# Substitutions in a minibinder against ribosomal protein eL15

The target is large ribosomal subunit protein eL15 from Tetrahymena thermophila.

Target sequence: MGAYKYLEELWRKKQSDLMSFILRLRTWEYRQLPVIHKASRSSRPDKARKLGYKNKDGYAIWRVRVRRGGRKRPVSKGIVYGKPSSVGINQLKFARNLRSCAEERVGKRVPELRVLNSYWVGQDGTYKFYEVILADPSHNAIRNDPRINWICESAHKHRELRGLTSAGRKGRGLRVKGHRAKSLRTSRKGNWRARQMLKLRRYR

Starting binder sequence: SREELEAELARLRREWYAAMDRGEVTAELLQQMIDVMERMIEAGFDEELYREIIQVLRDMMKVVRAQ

Structure prediction before any mutation:
């Protein structure tokens, strides 16, 4: 059994005393570090590998913490006039999920790299911690690798800002299929692309 | 013995939780946990698991010592 498969099984269970301890250790450590920082190694190498990370030149992992909670309505000091039902200061929610926010913040901090994907690594009551996988579009190891060189194209600039990463697609509702996705698929191209996958016929 | 090693690790984990609540996690405490886990590996505990935990502790040690 390889080390990645063993770690995957531990993550799948999540309820072991040791896994809980590891998560507490990591969250404590990450609170001591800067809000956004380059990680020397992935905290979840099995997850990073599944998401397209390779341990070679041109790839980078950056860690970020994002404050939990909803958006507070920006109101002036003093009395907020109007009916109570329209005052909702603490009831608003941010339009994007926190993982997508994490990707944007890292992409802004490291504009020379392209955001590939991200994953959750821990949380406490105040913060959620994510690791973001980035690739250097100017590095020869990336430009010459057929698995990842697509990210070097100009069409893939700032994927995290356009909602094109996995986190962005989830936040846009683009992972829903079938009749529940009718209101989400507002373009003929999007519908056509969703139907291009081969499907096996099903027996009753 | 294996029971003694498990008891020592449990004691150190309780001490770590207490230190975390106080904001006083020390490099010495982290090193004690590493040492116990290395002995647990020698005693036949799950080496892959404990080496991963030891690596996490060594990363934390760098953070604590840089503070």
């Amino acid at each position: 059994m390889g080390a990645y498969k063993y770690l995957e099984e531990l993550w799948r269970k999540k309820q072991s005393d040791l896994m809980s301890f590891i998560l507490r250790l990591r969250t404590w450590e990450y609170r001591q570090l800067p809000v956004i920082h380059k990680a020397s190694r992935s905290s979840r190498p099995d997850k990073a590998r599944k998401l397209g990370y390779k341990n070679k030149d041109g790839y980078a992992i950056w860690r970020v913490r994002v404050r939990r909670g909803g958006r507070k309505r920006p109101v002036s000091k003093g009395i907020v006039y109007g009916k109570p039902s329209s005052v909702g200061i603490n009831q608003l929610k941010f339009a994007r999920n926190l993982r997508s926010c994490a990707e944007e913040r890292v992409g802004k901090r490291v504009p020379e790299l392209r955001v590939l994907n991200s994953y959750w690594v821990g949380q406490d009551g105040t913060y959620k911690f994510y690791e973001v996988i980035l690739a250097d579009p100017s590095h020869n190891a990336i430009r010459n690798d057929p698995r990842i060189n697509w990210i070097c194209e100009s069409a893939h600039k700032h994927r995290e800002l356009r909602g094109l990463t996995s986190a962005g697609r989830k936040g846009r509702g683009l992972r829903v299929k079938g009749h529940r996705a009718k209101s989400l698929r507002t373009s003929r191209k999007g519908n056509w692309r969703a139907r291009q996958m081969l499907k096996l016929r099903r027996y009753r | 013995s294996r029971e003694e090693l498990e008891a020592e690790l449990a004691r150190l984990r309780r001490e770590w939780y207490a230190a975390m609540d106080r904001g006083e996690v020390t490099a010495e405490l982290l090193q004690q946990m590493i040492d116990v886990m290395e002995r647990m590996i020698e005693a036949g505990f799950d080496e892959e698991l404990y080496r991963e935990i030891i690596q996490v502790l060594r990363d934390m040690m760098k953070v604590v010592r840089a503070q």

All structures here are computed, and every effect on binding is judged from a model's assessment of the predicted interface, not measured.

## M60I

What happens when isoleucine replaces M60, in helix 3 of the starting binder?

Prediction: The modelled interaction gets much stronger. Both side chains lie against target L25, W28 and E29, so the gain probably comes from fit, with a compact, branched residue suiting this patch better than flexible methionine. This variant becomes the parent, the design on which further substitutions are made.

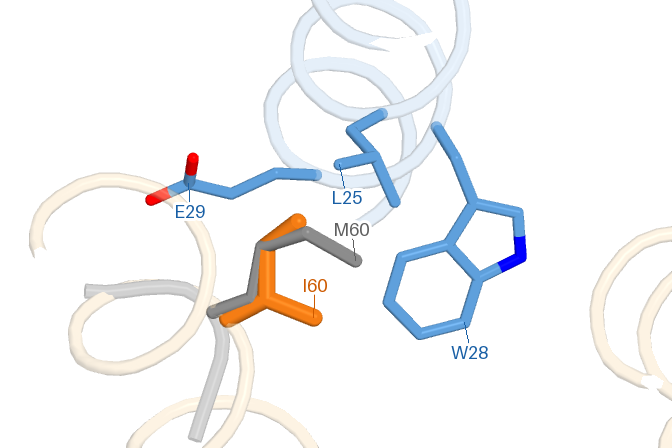
M60I beside target L25, W28 and E29, with the old side chain in gray, the new one in orange and target residues in blue. These views use one predicted model apiece and draw its polar contacts as dashes; only those that persist from model to model count as bonds in the text.

## E48P

How does the binder respond to proline at position 48 of helix 3?

Prediction: Computed affinity is about the same. E48 only grazes target Y6, whereas proline rests against it, and binder R13 gains contacts with target D17 and L18. Binder D46 and L49 lose their packing with target Y6 and L10, respectively, which may cancel the gains. The parent is kept.

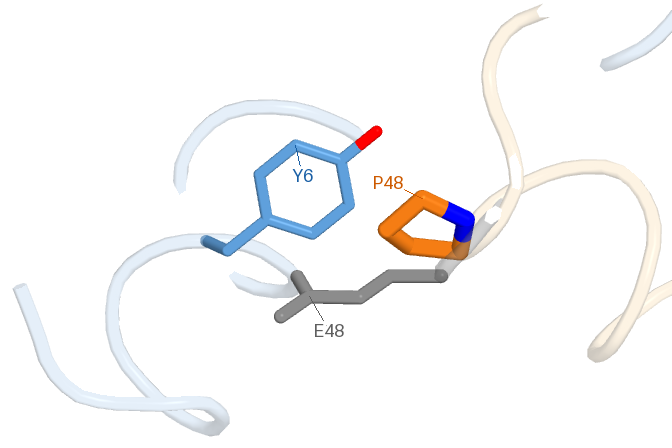
E48P next to target Y6.

## W16Y

What follows from exchanging tryptophan for tyrosine in binder helix 1?

Prediction: Modelled binding is far weaker. W16 spans target F21, L25 and W28, but tyrosine keeps only L25, and the salt bridge from binder E52 to target R26 also goes. The broad indole ring seems to cover this hydrophobic surface in a way that a smaller ring cannot. W16 stays.

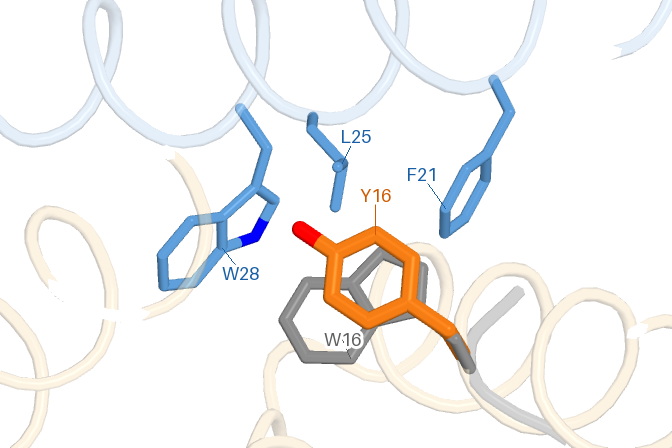
W16Y with target F21, L25 and W28.

## D46M

What does methionine do in place of the binder's loop residue D46?

Prediction: The substitution is expected to weaken binding. Aspartate touches target Y6 and hydrogen-bonds to it, while methionine finds no lasting partner. The backbone of binder E48 picks up a hydrogen bond to Y6, but binder W16 loses target F21. Either that loss or the missing polar side chain could be responsible, and D46 is retained.

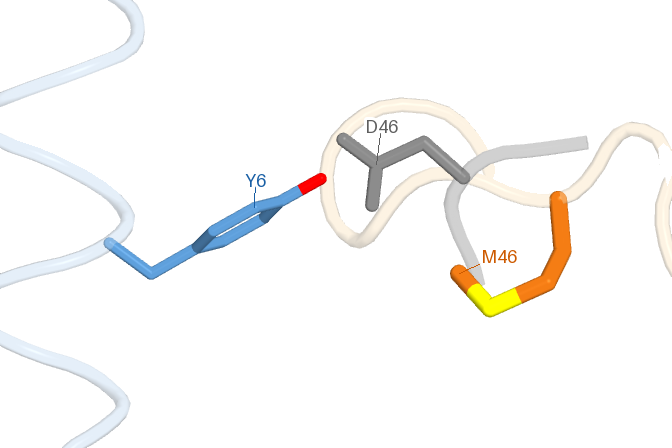
D46M near target Y6.

## Q67R

Does arginine at the binder's C-terminus make a difference?

Prediction: The modelled interaction is essentially unchanged. Like glutamine, arginine merely brushes target W28 and Q32, so its charge appears to find little use. Binder L49 and I53 lose contact with target L10 and L18, respectively, at no evident cost. The parent keeps Q67.

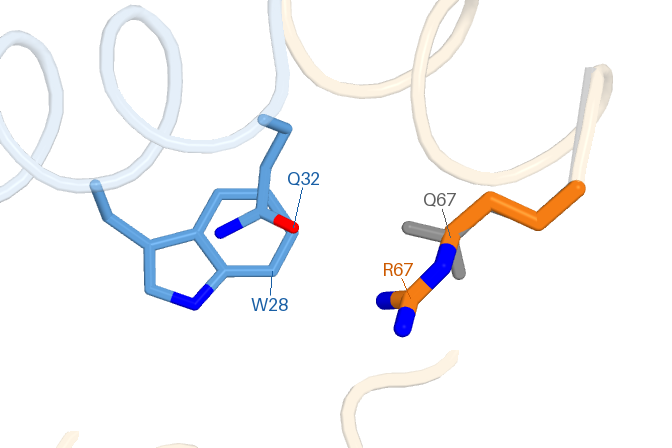
Q67R alongside target W28 and Q32.

## D59W

How does tryptophan compare with aspartate at position 59 in binder helix 3?

Prediction: Computed affinity decreases sharply. D59 forms a salt bridge with target R41, although it also sits near the like-charged target E29. Tryptophan gives up that pairing and adds bulk at a charged site, a plausible cause of the drop. Its modelled placement is too uncertain to assign new contacts. D59 remains.

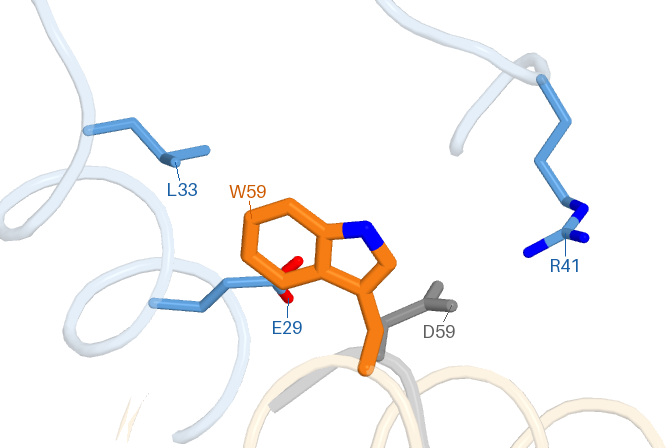
D59W among target E29, L33 and R41.

## Y17A

What if Y17 in binder helix 1 is cut back to alanine?

Prediction: Expected binding holds roughly steady. Tyrosine lies against target F21 and R24, and alanine makes no consistent contact. The ring may be dispensable, or new contacts may compensate, such as a salt bridge from binder R13 to target D17. The substitution is not carried forward.

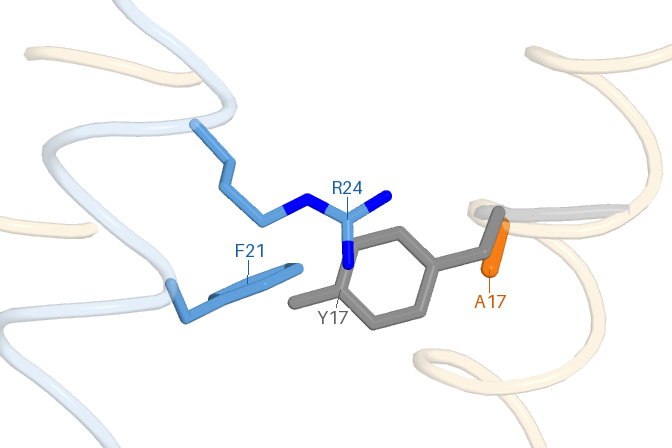
Y17A with target F21 and R24.

## M20Y

What is the effect of an aromatic ring at position 20 of binder helix 1?

Prediction: The modelled interaction gets weaker. Methionine contacts target W28, and tyrosine reaches target R24 as well. However, binder E52 loses its salt bridges to target R26 and R41, suggesting that making room for the rigid ring disturbs the interface elsewhere. The parent is unchanged.

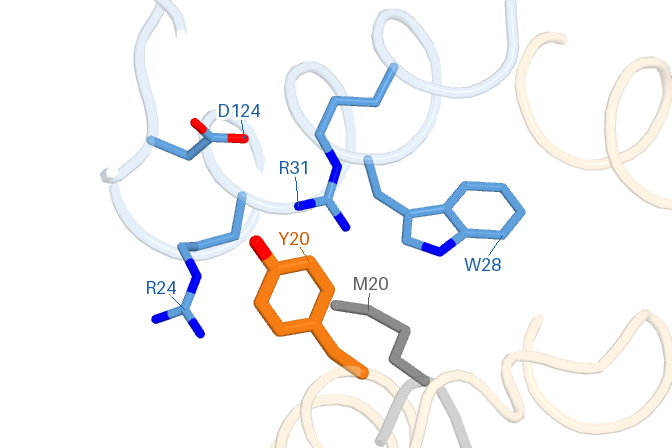
M20Y amid target R24, W28, R31 and D124.

## I60V

What happens when binder position 60 is shortened from isoleucine to valine?

Prediction: Computed affinity increases. Valine keeps the contacts with target L25, W28 and E29, and nearby binder V63 now meets W28 too, while binder D46 stops packing against target Y6. The order of valine, then isoleucine, then methionine suggests that a small, branched side chain lets helix 3 settle against the target. This variant is the new parent.

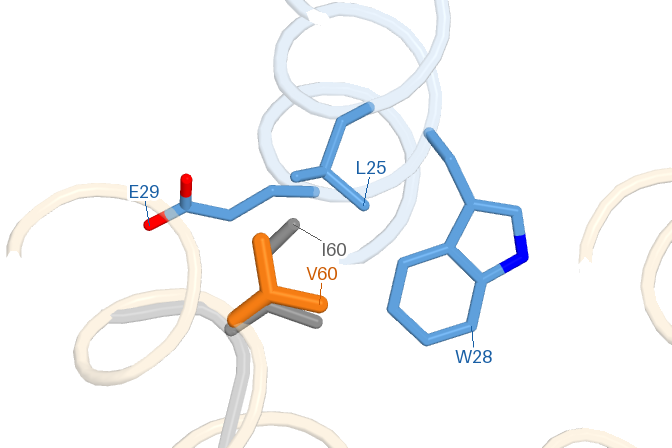
I60V against target L25, W28 and E29.

## Q67Y

How does tyrosine fare at the binder's C-terminus?

Prediction: Modelled binding is weaker. In this parent Q67 hydrogen-bonds to target Q32, and tyrosine keeps that bond while adding packing, so the local contacts do not explain the result. The cost may lie farther away, where binder W16 parts from target W28 and binder L49 shifts from target L10 to W11 and Q15. Q67 stays.

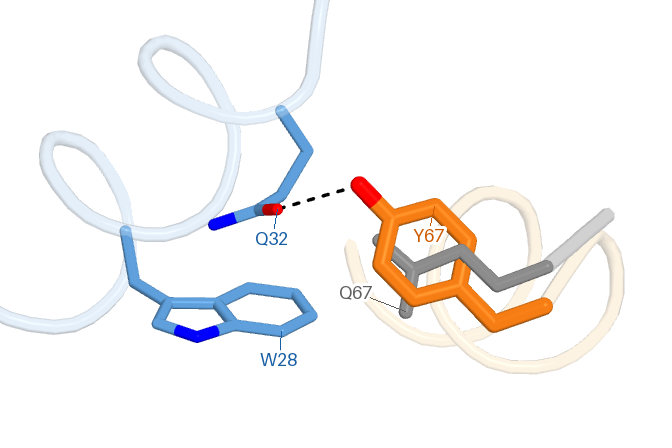
Q67Y beside target W28 and Q32.

## L49Y

What comes of replacing L49 in binder helix 3 with tyrosine?

Prediction: This change is predicted to weaken binding. Leucine nestles among target Y6, L10 and L18, whereas tyrosine keeps L18 and trades the others for W11 and M19. Binder W16 also loses target W28, and binder V56 loses target L25. The larger ring may be nudging the binder out of position, and the parent retains leucine.

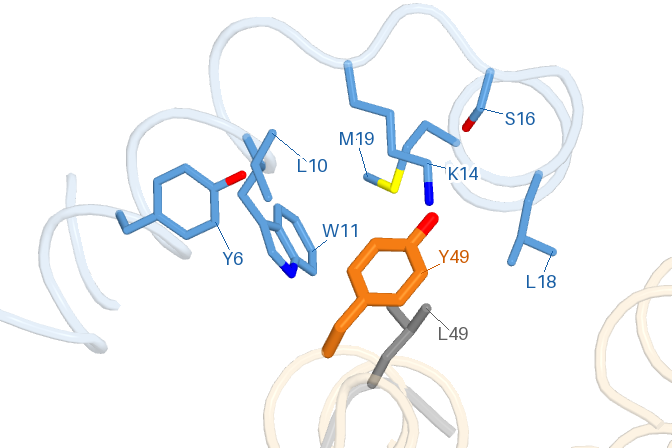
L49Y with target residues including Y6, L10, W11, L18 and M19.

## V63K

What does lysine do at position 63 of binder helix 3?

Prediction: Expected affinity decreases greatly. Valine sits against target W28 and Q32. Lysine leaves both and touches target E29 without forming a salt bridge, while binder W16 also comes away from W28. A short nonpolar side chain appears to suit the surroundings of this tryptophan much better than a long, charged one. V63 is kept.

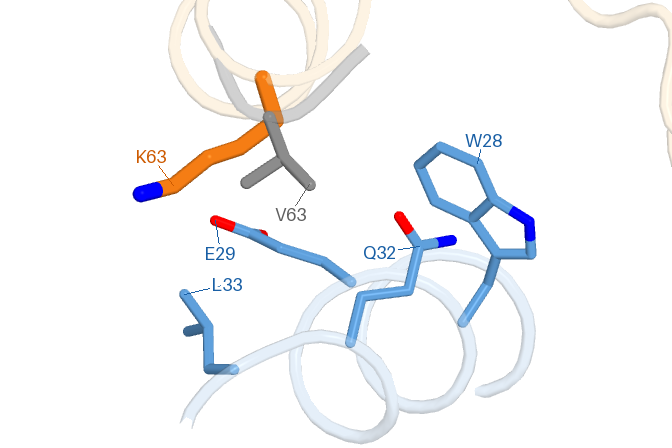
V63K near target W28, E29, Q32 and L33.

## Y17E+M33Y+Q55D

How do acidic residues in binder helices 1 and 3 combine with a tyrosine in helix 2?

Prediction: The modelled interaction gets far weaker. Binder E17 forms a salt bridge with target R24 but gives up the contact that Y17 makes with target F21. Binder Y33 touches F21 as methionine does, and binder D55 stays against target R41, adding a backbone hydrogen bond. Meanwhile binder W16 loses target W28. The new polar contacts may not repay the lost packing, though no single substitution can be blamed. None is adopted.

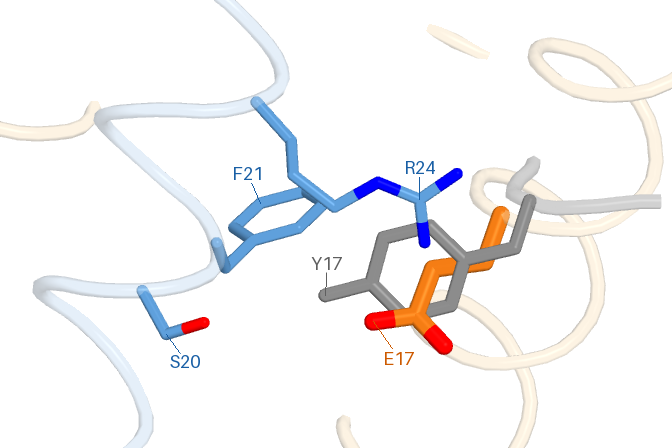
Y17E, from the combined variant, with target S20, F21 and R24.

## M20R+M33L+Q55R

How do arginines in binder helices 1 and 3 combine with a leucine in helix 2?

Prediction: Modelled binding is stronger. Each position keeps its partner: binder R20 lies on target W28, binder L33 on target F21 and binder R55 on target R41. The arginines sit near the positive charges of target R24 and R41, so charge pairing is an unlikely explanation. Binder R13 and Y50 both gain contact with target L18, which may reflect better hydrophobic fit. The credit belongs to the set, and all three substitutions enter the parent.

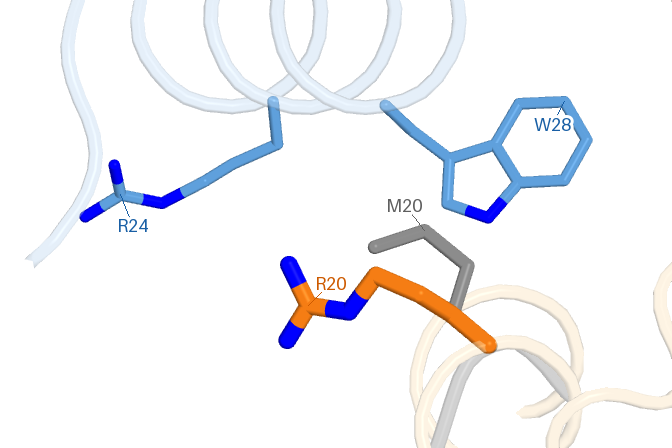
M20R, from the combined variant, with target R24 and W28.

## R55K

Does it matter whether binder position 55, in helix 3, holds arginine or lysine?

Prediction: Computed affinity hardly moves. Arginine leans on target R41 despite their shared charge, while lysine only skims it, and binder V60 regains target E29. Reduced packing and reduced repulsion may balance out. The parent keeps R55.

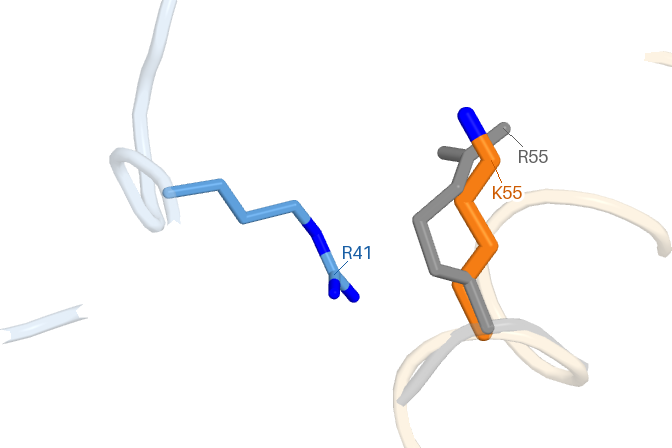
R55K next to target R41.

## D46R+V60I+Q67H

What results from changing two binder loop positions while returning isoleucine to position 60?

Prediction: Together they are expected to weaken binding. D46 has no stable target partner in this parent, and arginine there gains a hydrogen bond to target S16. Binder I60 adds target E29 to its contacts with L25 and W28, but H67 loses glutamine's hydrogen bond to target Q32. The earlier comparison of isoleucine with valine makes V60I a likely contributor, although the other effects cannot be separated. The parent stands.

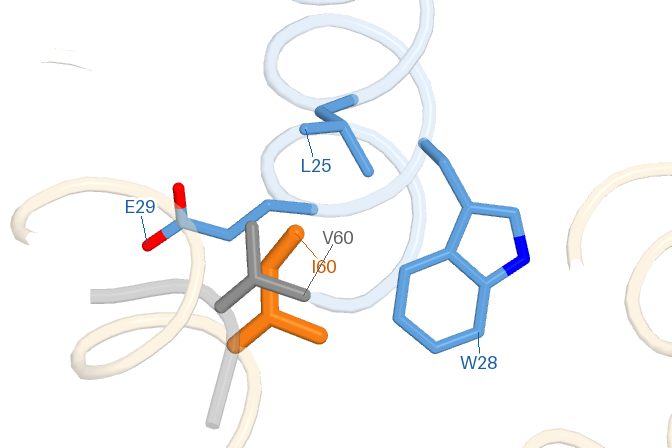
V60I, from the combined variant, with target L25, W28 and E29.

## R55Y

What if binder position 55 carries tyrosine?

Prediction: The modelled interaction is about as strong as before. Tyrosine preserves the packing against target R41 and replaces a like-charge encounter with a hydrogen bond. R41 also switches its salt bridge from binder D59 to binder E52, which looks like an even exchange. R55 is retained.

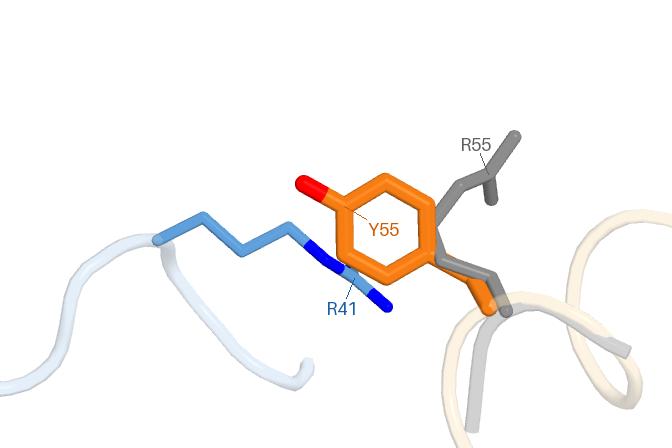
R55Y beside target R41.

## R13Y

How does tyrosine compare with arginine at position 13 in binder helix 1?

Prediction: Expected affinity decreases. Arginine stretches across target L18 and F21. Tyrosine keeps F21 and hydrogen-bonds to the backbone of target D17, but lets go of L18. New salt bridges, from binder E6 to target K14 and binder E52 to target R41, do not make up the difference, so arginine's flexible reach toward L18 may matter. R13 stays.

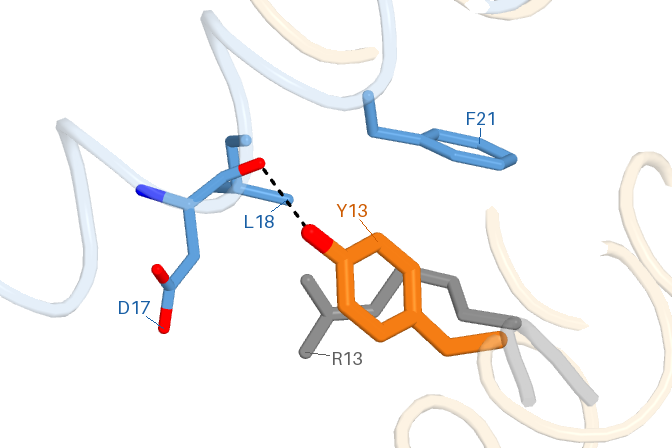
R13Y with target D17, L18 and F21.

## V25L+E48W+D59Q

What happens when a binder loop valine becomes leucine and helix 3 trades two acidic residues for neutral ones?

Prediction: Modelled binding is slightly weaker. Binder L25 touches target W28 just as valine does. Where binder E48 scarcely reaches target A3, tryptophan spreads over A3, Y6, L7 and L10. Binder Q59 lacks aspartate's salt bridge to target R41, although binder E52 gains one. Losing D59 may offset the added packing, but the individual effects are unresolved. The parent is kept.

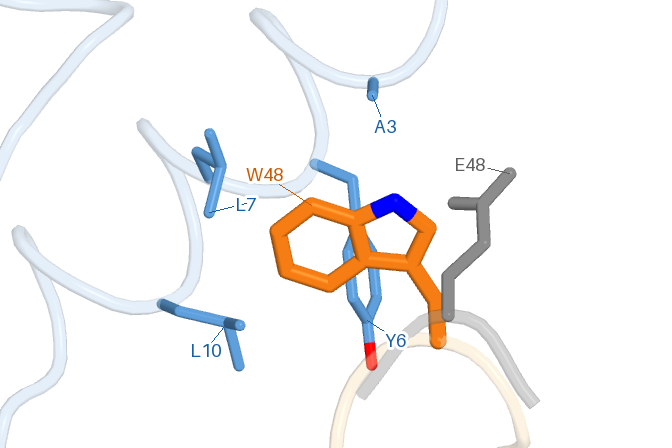
E48W, from the combined variant, against target A3, Y6, L7 and L10.

## The resulting design

The best design in the series carries M20R+M33L+Q55R+M60V relative to the start. Its predicted binding is far stronger than that of the starting binder, and its interface is modelled with confidence.

Final binder sequence: SREELEAELARLRREWYAARDRGEVTAELLQQLIDVMERMIEAGFDEELYREIIRVLRDVMKVVRAQ

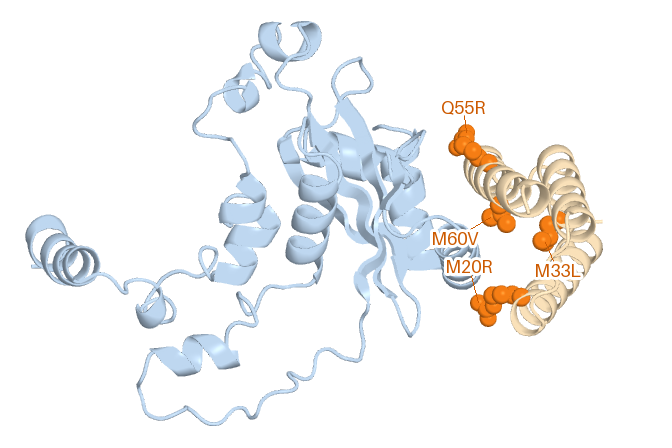
The whole final complex, with the target in pale blue, the binder in pale orange and the side chains that differ from the start as orange spheres.

## What does this target want from a binder?

The predictions favor close nonpolar packing along the target helix that bears L18, F21, L25 and W28. The clearest preferences in the binder are a broad tryptophan at position 16 and a small, branched residue at 60, ideally valine among those tried. Valine is also strongly preferred to lysine at 63. Binder L33, M37, Y50, I53, V56, L57 and V64 fill out this surface, though none is tested alone.

Around that core, the predictions favor keeping binder R13, D46, L49 and D59. In the final model, binder D59 pairs with target R41, and binder E52 with target R26. Binder R20, L33 and R55 are favored as a group. There is some freedom at position 55, which accepts lysine or tyrosine, and Y17A, E48P and Q67R each leave predicted affinity about level.

The substitutions to avoid are a smaller ring at binder position 16, lysine at 63, tryptophan at 59, methionine at 46, and tyrosine at 13, 20, 49 or 67. Several of these make new contacts yet weaken predicted binding, so the predictions favor preserving the fit around target F21, L25 and W28 over adding bulk at its edges.